Substitutions in a minibinder against a Pseudomonas phospholipid-binding protein

The target is a Pseudomonas phospholipid-binding protein, or possibly one domain of it: MKLHSFEHYSHDLAMAARDSWTTARVKSALTRADPNFGLHIHVKTHGGAVSLSGMVDTHRQCDQAIELTRSVQGVVDVEASGLRTHVFKPGTYDDE

The starting minibinder has 93 residues: MKISKSSRKSKAEKFKEEQRKRRERLRNKKTKRPLRKMKKLFLKEKKEMYKDFKEFAKNPTEGSIDVLQSFDDAFKKIDYVLDKIEEEMDKLN

The predicted pose of the binder on its target:
Amino acid sequence: MKLHSFEHYSHDLAMAARDSWTTARVKSALTRADPNFGLHIHVKTHGGAVSLSGMVDTHRQCDQAIELTRSVQGVVDVEASGLRTHVFKPGTYDDE
Amino acid sequence: MKISKSSRKSKAEKFKEEQRKRRERLRNKKTKRPLRKMKKLFLKEKKEMYKDFKEFAKNPTEGSIDVLQSFDDAFKKIDYVLDKIEEEMDKLN
């Protein structure tokens, strides 16, 4: 295997490890701030971009979860379209 | 039918062989240096991951299983890449 190919491969593998580490950091930060975040927010990390999904009680908690996630070392972007509040039905009003 | 050339061909063949071996040793040295740098970087990252893991493990909360699984996954992955770097360096000895 050429050195450049191995370096590329090794950095891809290390990025996967960093993504898992970033996921652990985000989950830890969320769980410390509120146990309901740890129980109800699912976290995935891909290339340092974190995706949040699940359910929180209020829009303030949604904003808090996003801000906490952005503050974690290794997070380059936060995607939270899958993070929702308790609503009676989607589209009744625009505060999601 | 073979045609054998005397000491002049053998002398040139020995010089070519020595130059090829020298180029290979230099190539291996150049290849090992970035591998050692990557190993050092990833070992430092593993140390940081371990510090985070230990801090989390002091005060586990509900949902801790998911956090522990994410740490375990990270450790397995970083250990795998460290093993691969070591294998590549061993080929260059």

All structures and binding changes here are computational predictions, not measurements.

The first variant, T31->I/P34->I/S70->H, is predicted to diminish binding greatly. In binder helix 1, I31 still rests against target L3, but I34 only grazes it, and nearby L35 and M38 lose contacts. In helix 2, H70 keeps the serine's packing with target T23 and A24 but drops its hydrogen bond to K27. With both regions changed, no single substitution can be blamed. The starting design remains the parent, the best design so far on which new variants are built.

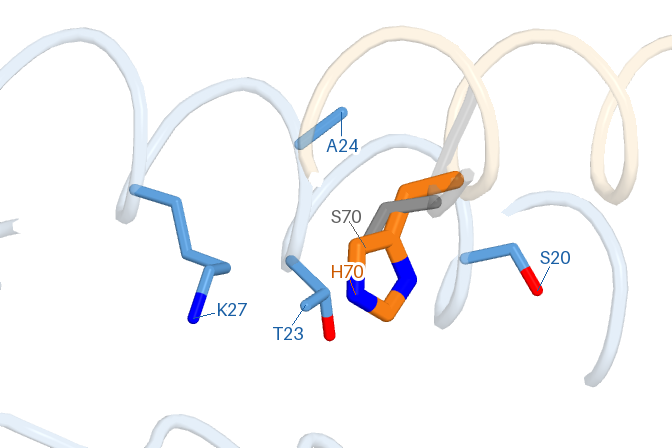
Binder S70->H is shown with the old side chain in gray, the new one in orange, and target S20, T23, A24 and K27 in blue. Here and below, any dashes link polar atoms that lie close in one sampled model; a bond that most other predictions lack is treated as absent in the text.

With V67->F alone, predicted affinity decreases sharply. This helix 2 position lies against target K27 and S28 with either side chain, while binder E48 loses its contact with target W21. A phenyl ring is probably too bulky for a spot where valine fits close to the target helix. The variant is dropped.

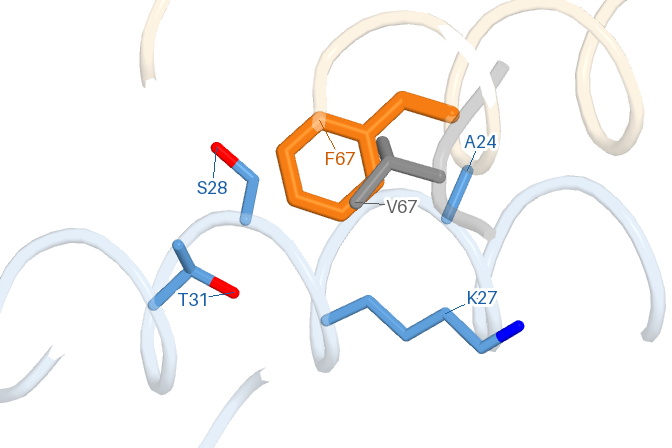
Binder V67->F is shown beside target A24, K27, S28 and T31.

P34->L/D73->N/A74->G is predicted to be tolerated, with no real gain. L34 takes over the proline's contact with target L3. In helix 2, N73 loses the aspartate's hydrogen bond to target S20, and G74 hardly reaches S20 and W21, which the alanine methyl touched. Binder F42 and M49 gain contacts, perhaps offsetting these losses and others at L35, M38 and E48. The parent is unchanged.

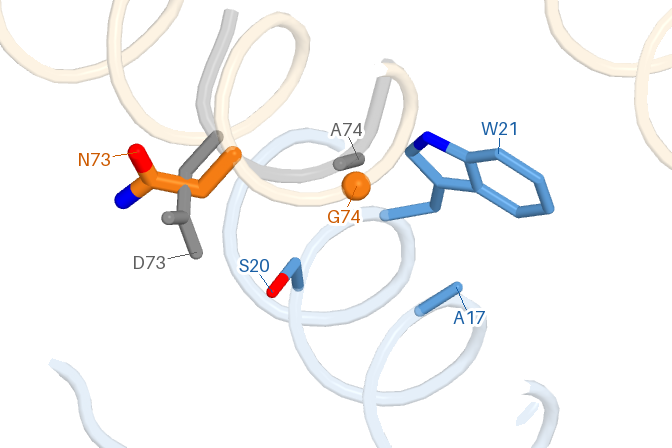
Binder D73->N/A74->G is shown with target A17, S20 and W21.

F56->M/E62->D/S70->N is a far poorer predicted binder. The F56 ring in helix 1 lay against target S28, which methionine only brushes. Shortening loop residue E62 removes its contact with target L39, and N70 stays on target T23 and A24 without the hydrogen bond to K27. Each site gives something up, so the damage may be cumulative, and none of these substitutions is kept.

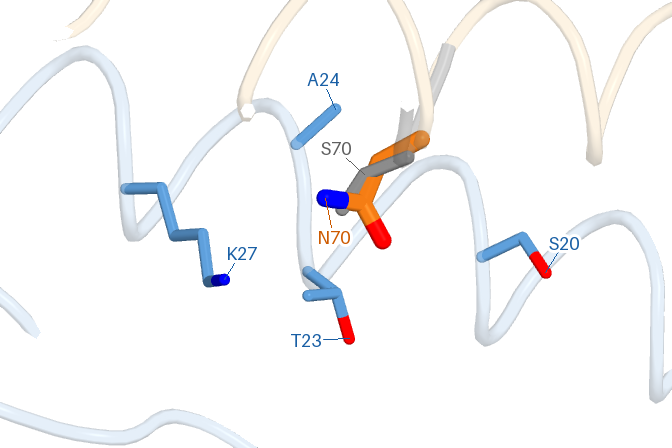
Binder S70->N appears with target S20, T23, A24 and K27.

For F42->L/V67->I/I85->L, the predicted effect is negative. I67 and L85 keep their target partners, K27 and S28 for the former and F6 for the latter. In helix 1, however, L42 scarcely reaches target A14, which phenylalanine covered, and binder M38 and I78 also lose contacts. Reaching a residue as small as alanine may take a long ring, though this variant does not isolate that effect. The parent stays.

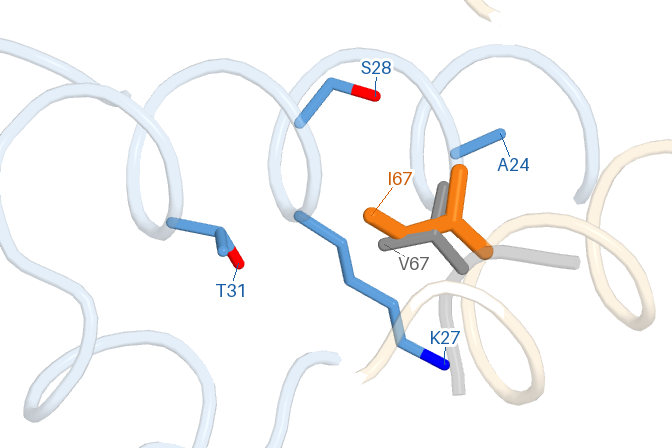
Binder V67->I is drawn next to target A24, K27, S28 and T31.

L35->Y/V67->Y/D73->P is predicted to be severely damaging. In the parent, L35 meets target L3 and F6, V67 meets K27 and S28, and D73 hydrogen bonds to S20. The variant cannot be placed reliably on the target, so its contacts are unknown. Proline lacks the backbone NH that a helix needs and may distort helix 2, while the tyrosines may crowd the interface. All three are discarded.

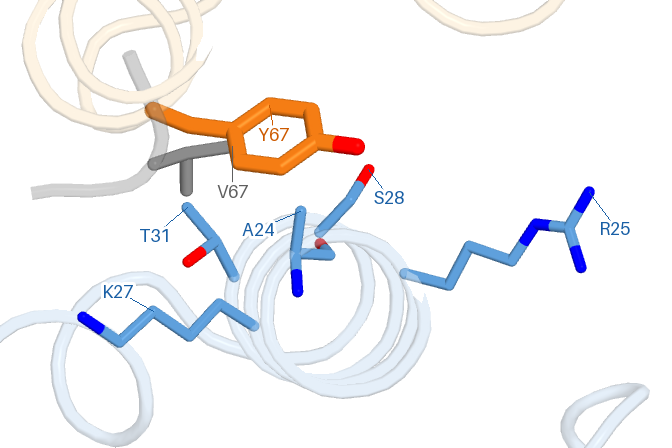
Binder V67->Y is shown with target A24, R25, K27, S28 and T31.

The single substitution D52->W brings a large decrease in predicted affinity. From helix 1, the aspartate packs against target W21, hydrogen bonds to it and forms a salt bridge with R25. Tryptophan lies against target R25 and S28 but makes neither polar interaction. The likely lesson is that a small acid suits this patch, with its indole NH and positive charge, much better than a large ring does. D52 is retained.

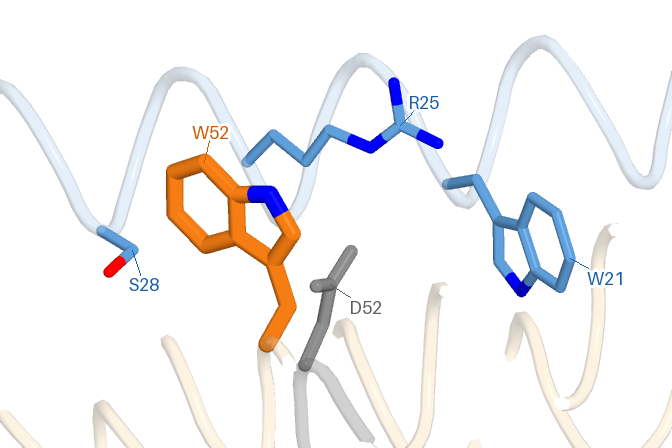
Binder D52->W is shown among target W21, R25 and S28.

The predicted effect of E55->K/E62->Q/I78->P is strongly negative. No trustworthy placement emerges, leaving only the old contacts to reason from. Binder I78 sits within helix 2 against target A17, where proline could disrupt the binding face. K55 would put a positive charge near target R32, which E55 grazed, and Q62 neutralizes the loop residue that touched target L39. The starting design is still the parent.

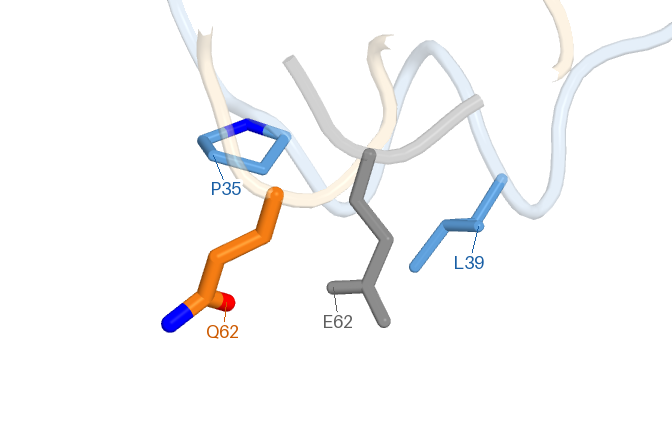
Binder E62->Q appears with target P35 and L39.

F42->Y is predicted to boost binding. Tyrosine lies against target A14 just as phenylalanine did, preserving the aromatic reach from helix 1. Its hydroxyl may suit the fairly polar surroundings, but no new hydrogen bond appears, so the contacts do not explain the gain. This variant becomes the parent, and Y42 is carried forward.

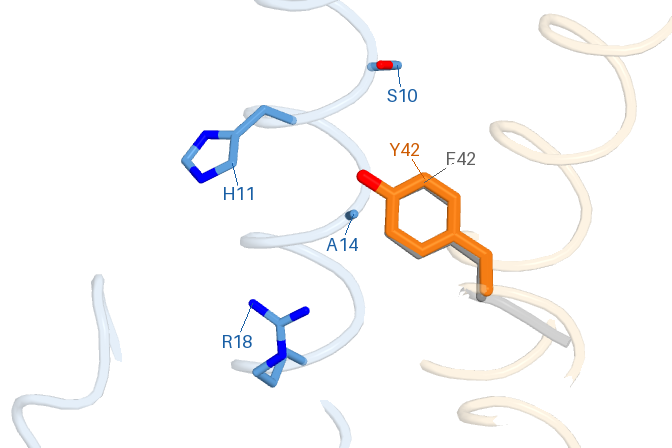
Binder F42->Y is shown with target S10, H11, A14 and R18.

K5->L leaves predicted affinity about the same. The position is in a loop near the binder's N terminus, and neither side chain makes a lasting contact with the target, which probably accounts for the indifference. Binder E62 loses its contact with target L39 at no evident cost. The parent keeps K5.

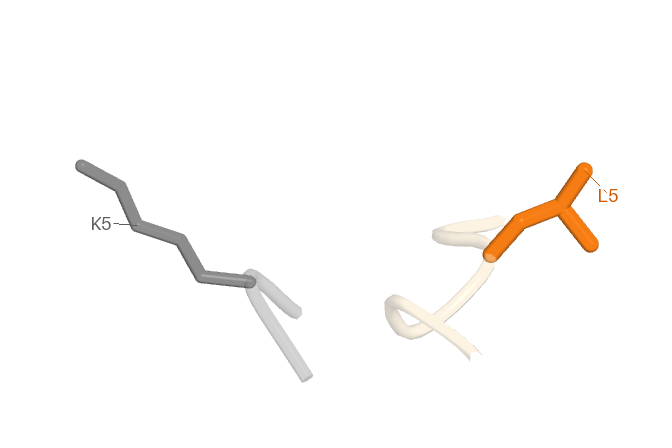
Binder K5->L is shown with the old binder laid onto the new pose and no target residue close enough to draw.

T31->I/S70->H/F71->Y is predicted to be advantageous. In helix 2, Y71 keeps the phenylalanine's contact with target A24 and adds W21. H70 gives up the hydrogen bond to target K27 and covers T23 as well as A24, while I31 only skims target M1 and L3. In the binder loop, N59 gains a backbone hydrogen bond to target R32, and T61 settles against the same arginine. Binder D52 trades its salt bridge with target R25 for packing.

T31->I and S70->H also appeared in the much poorer first variant, so their effect seems to depend on context. Tyrosine against the target's tryptophan is an attractive explanation, but this design also retains P34 and carries Y42, so Y71 cannot take sole credit. All three substitutions join Y42 in the new parent.

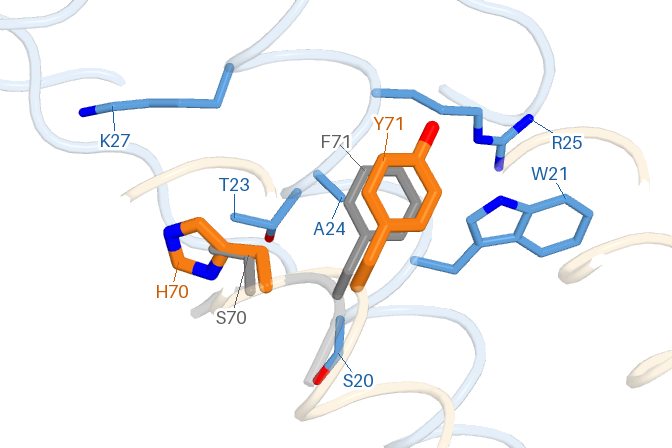
Binder S70->H/F71->Y is shown with target S20, W21, T23, A24, R25 and K27.

For K2->D/S4->N/V81->L, the predicted effect is neutral. Binder positions 2 and 4 are loop residues with no stable target contact before or after. In helix 2, L81 keeps the valine's contacts with target S10 and L13 and extends to A14, while binder E88 loses target M1. There seems to be room for a longer aliphatic side chain, but no reward for it. The parent is unchanged.

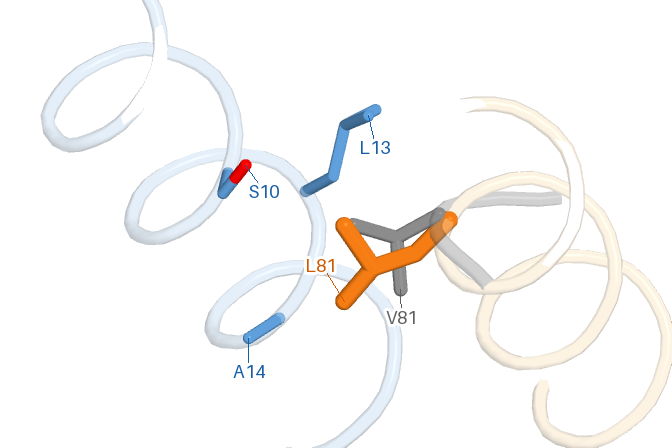
Binder V81->L is drawn beside target S10, L13 and A14.

V67->I/A74->G/V81->L is about as good a predicted binder as the parent. I67 holds the valine's contacts, G74 largely withdraws from target S20 and W21, and L81 again reaches A14. Binder D52 lets go of target W21 but recovers the salt bridge with R25, and binder Y71 swaps its packing on W21 for a backbone hydrogen bond. These exchanges may roughly cancel, and the variant is not adopted.

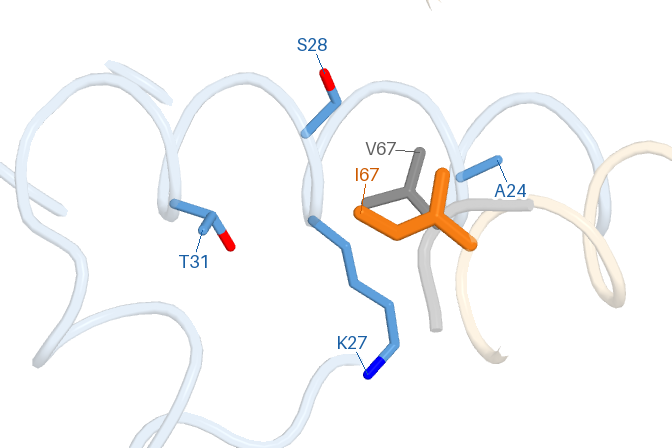
Binder V67->I appears with target A24, K27, S28 and T31.

M49->V/E62->F/V67->L is predicted to diminish binding substantially. V49 in helix 1 still touches target W21, and F62 finds a new contact with target P35. L67 keeps target K27 and S28 but loses A24. Binder F56 also comes off target S28, and N59 loses its hydrogen bond to R32. Leucine's different branching or the new ring in the loop might unseat this end of the binder, and shortening M49 could contribute. The parent stays.

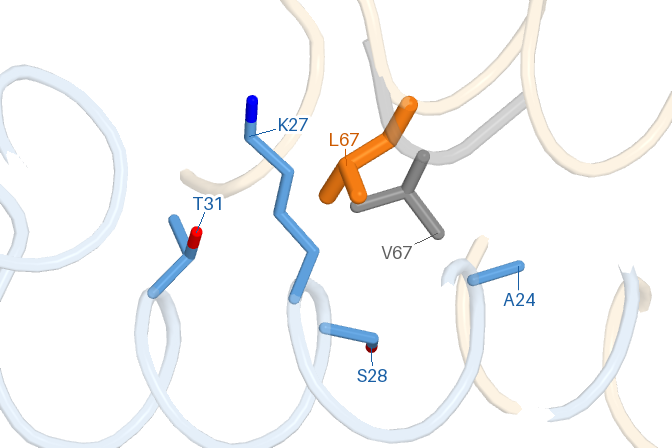
Binder V67->L is shown next to target A24, K27, S28 and T31.

With L35->S/T61->V/D66->A, predicted affinity decreases. Serine gives up most of the leucine's hydrophobic contact with target L3 and F6, and A66 in helix 2 cannot make the aspartate's salt bridge with target K27. V61 stays on target R32 and adds target T31, and binder F56 gains contacts with R32, but these apparently fail to compensate. The substitutions are not carried forward.

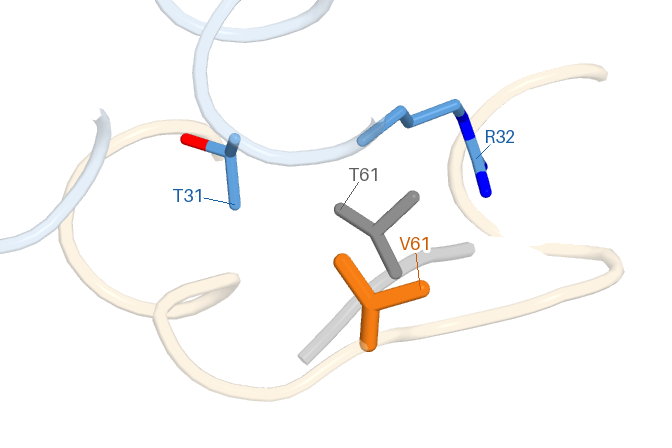
Binder T61->V is shown with target T31 and R32.

V67->I on its own is predicted to be tolerated, without improving on the parent. Isoleucine is branched at the beta carbon like valine and meets the same target residues, A24, K27 and S28. This suggests that the earlier decline with F42->L/V67->I/I85->L came from the other substitutions, although the parent was different then. V67 stays.

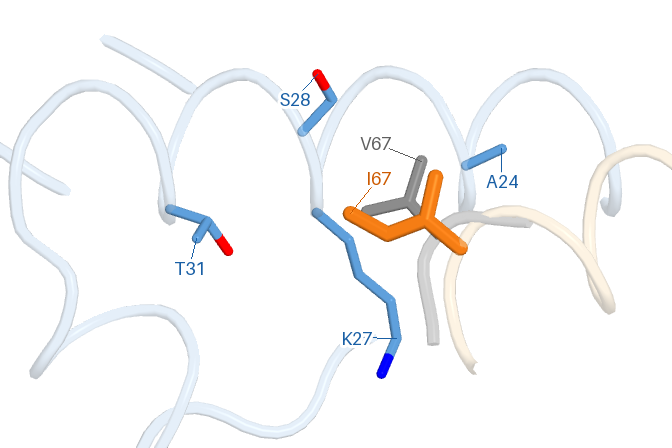
Binder V67->I is drawn with target A24, K27, S28 and T31.

The best design overall carries T31->I/F42->Y/S70->H/F71->Y and is a better predicted binder than the start, with a confidently modelled interface: MKISKSSRKSKAEKFKEEQRKRRERLRNKKIKRPLRKMKKLYLKEKKEMYKDFKEFAKNPTEGSIDVLQHYDDAFKKIDYVLDKIEEEMDKLN

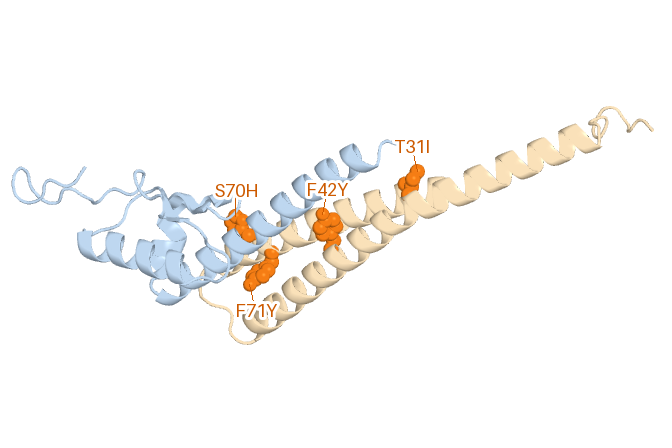
The whole final complex is shown with the target in pale blue, the binder in pale orange and the side chains that differ from the start as orange spheres.

The predictions favor two binder helices laid along the target's helical stretch from L3 to R32. At one end, binder P34, L35, M38 and I85 supply nonpolar contacts to target L3 and F6. Further along, binder Y80, V81 and I78 cover target L13 and A17, with leucine also accepted at 81. Opposite target A14, binder position 42 favors tyrosine over phenylalanine, the only predicted gain traced to a single substitution.

Around target W21 and R25, the favored arrangement is a small acid at binder position 52, with M49 and Y71 against the tryptophan and H70 over target T23 and A24. Support for H70 and Y71 comes only from their combination with I31. Binder position 67 suits a compact, beta-branched side chain, valine or isoleucine. Nearby, the best design pairs D66 with target K27, F56 with target S28, and loop residues N59 and T61 with target R32.

The predictions argue most directly against tryptophan at binder position 52 and phenylalanine at 67. Combined variants also caution, less specifically, against proline within helix 2 and against trimming binder residues 35, 42, 56 or 66. The substitutions tried in the binder's N-terminal loop offer no predicted benefit.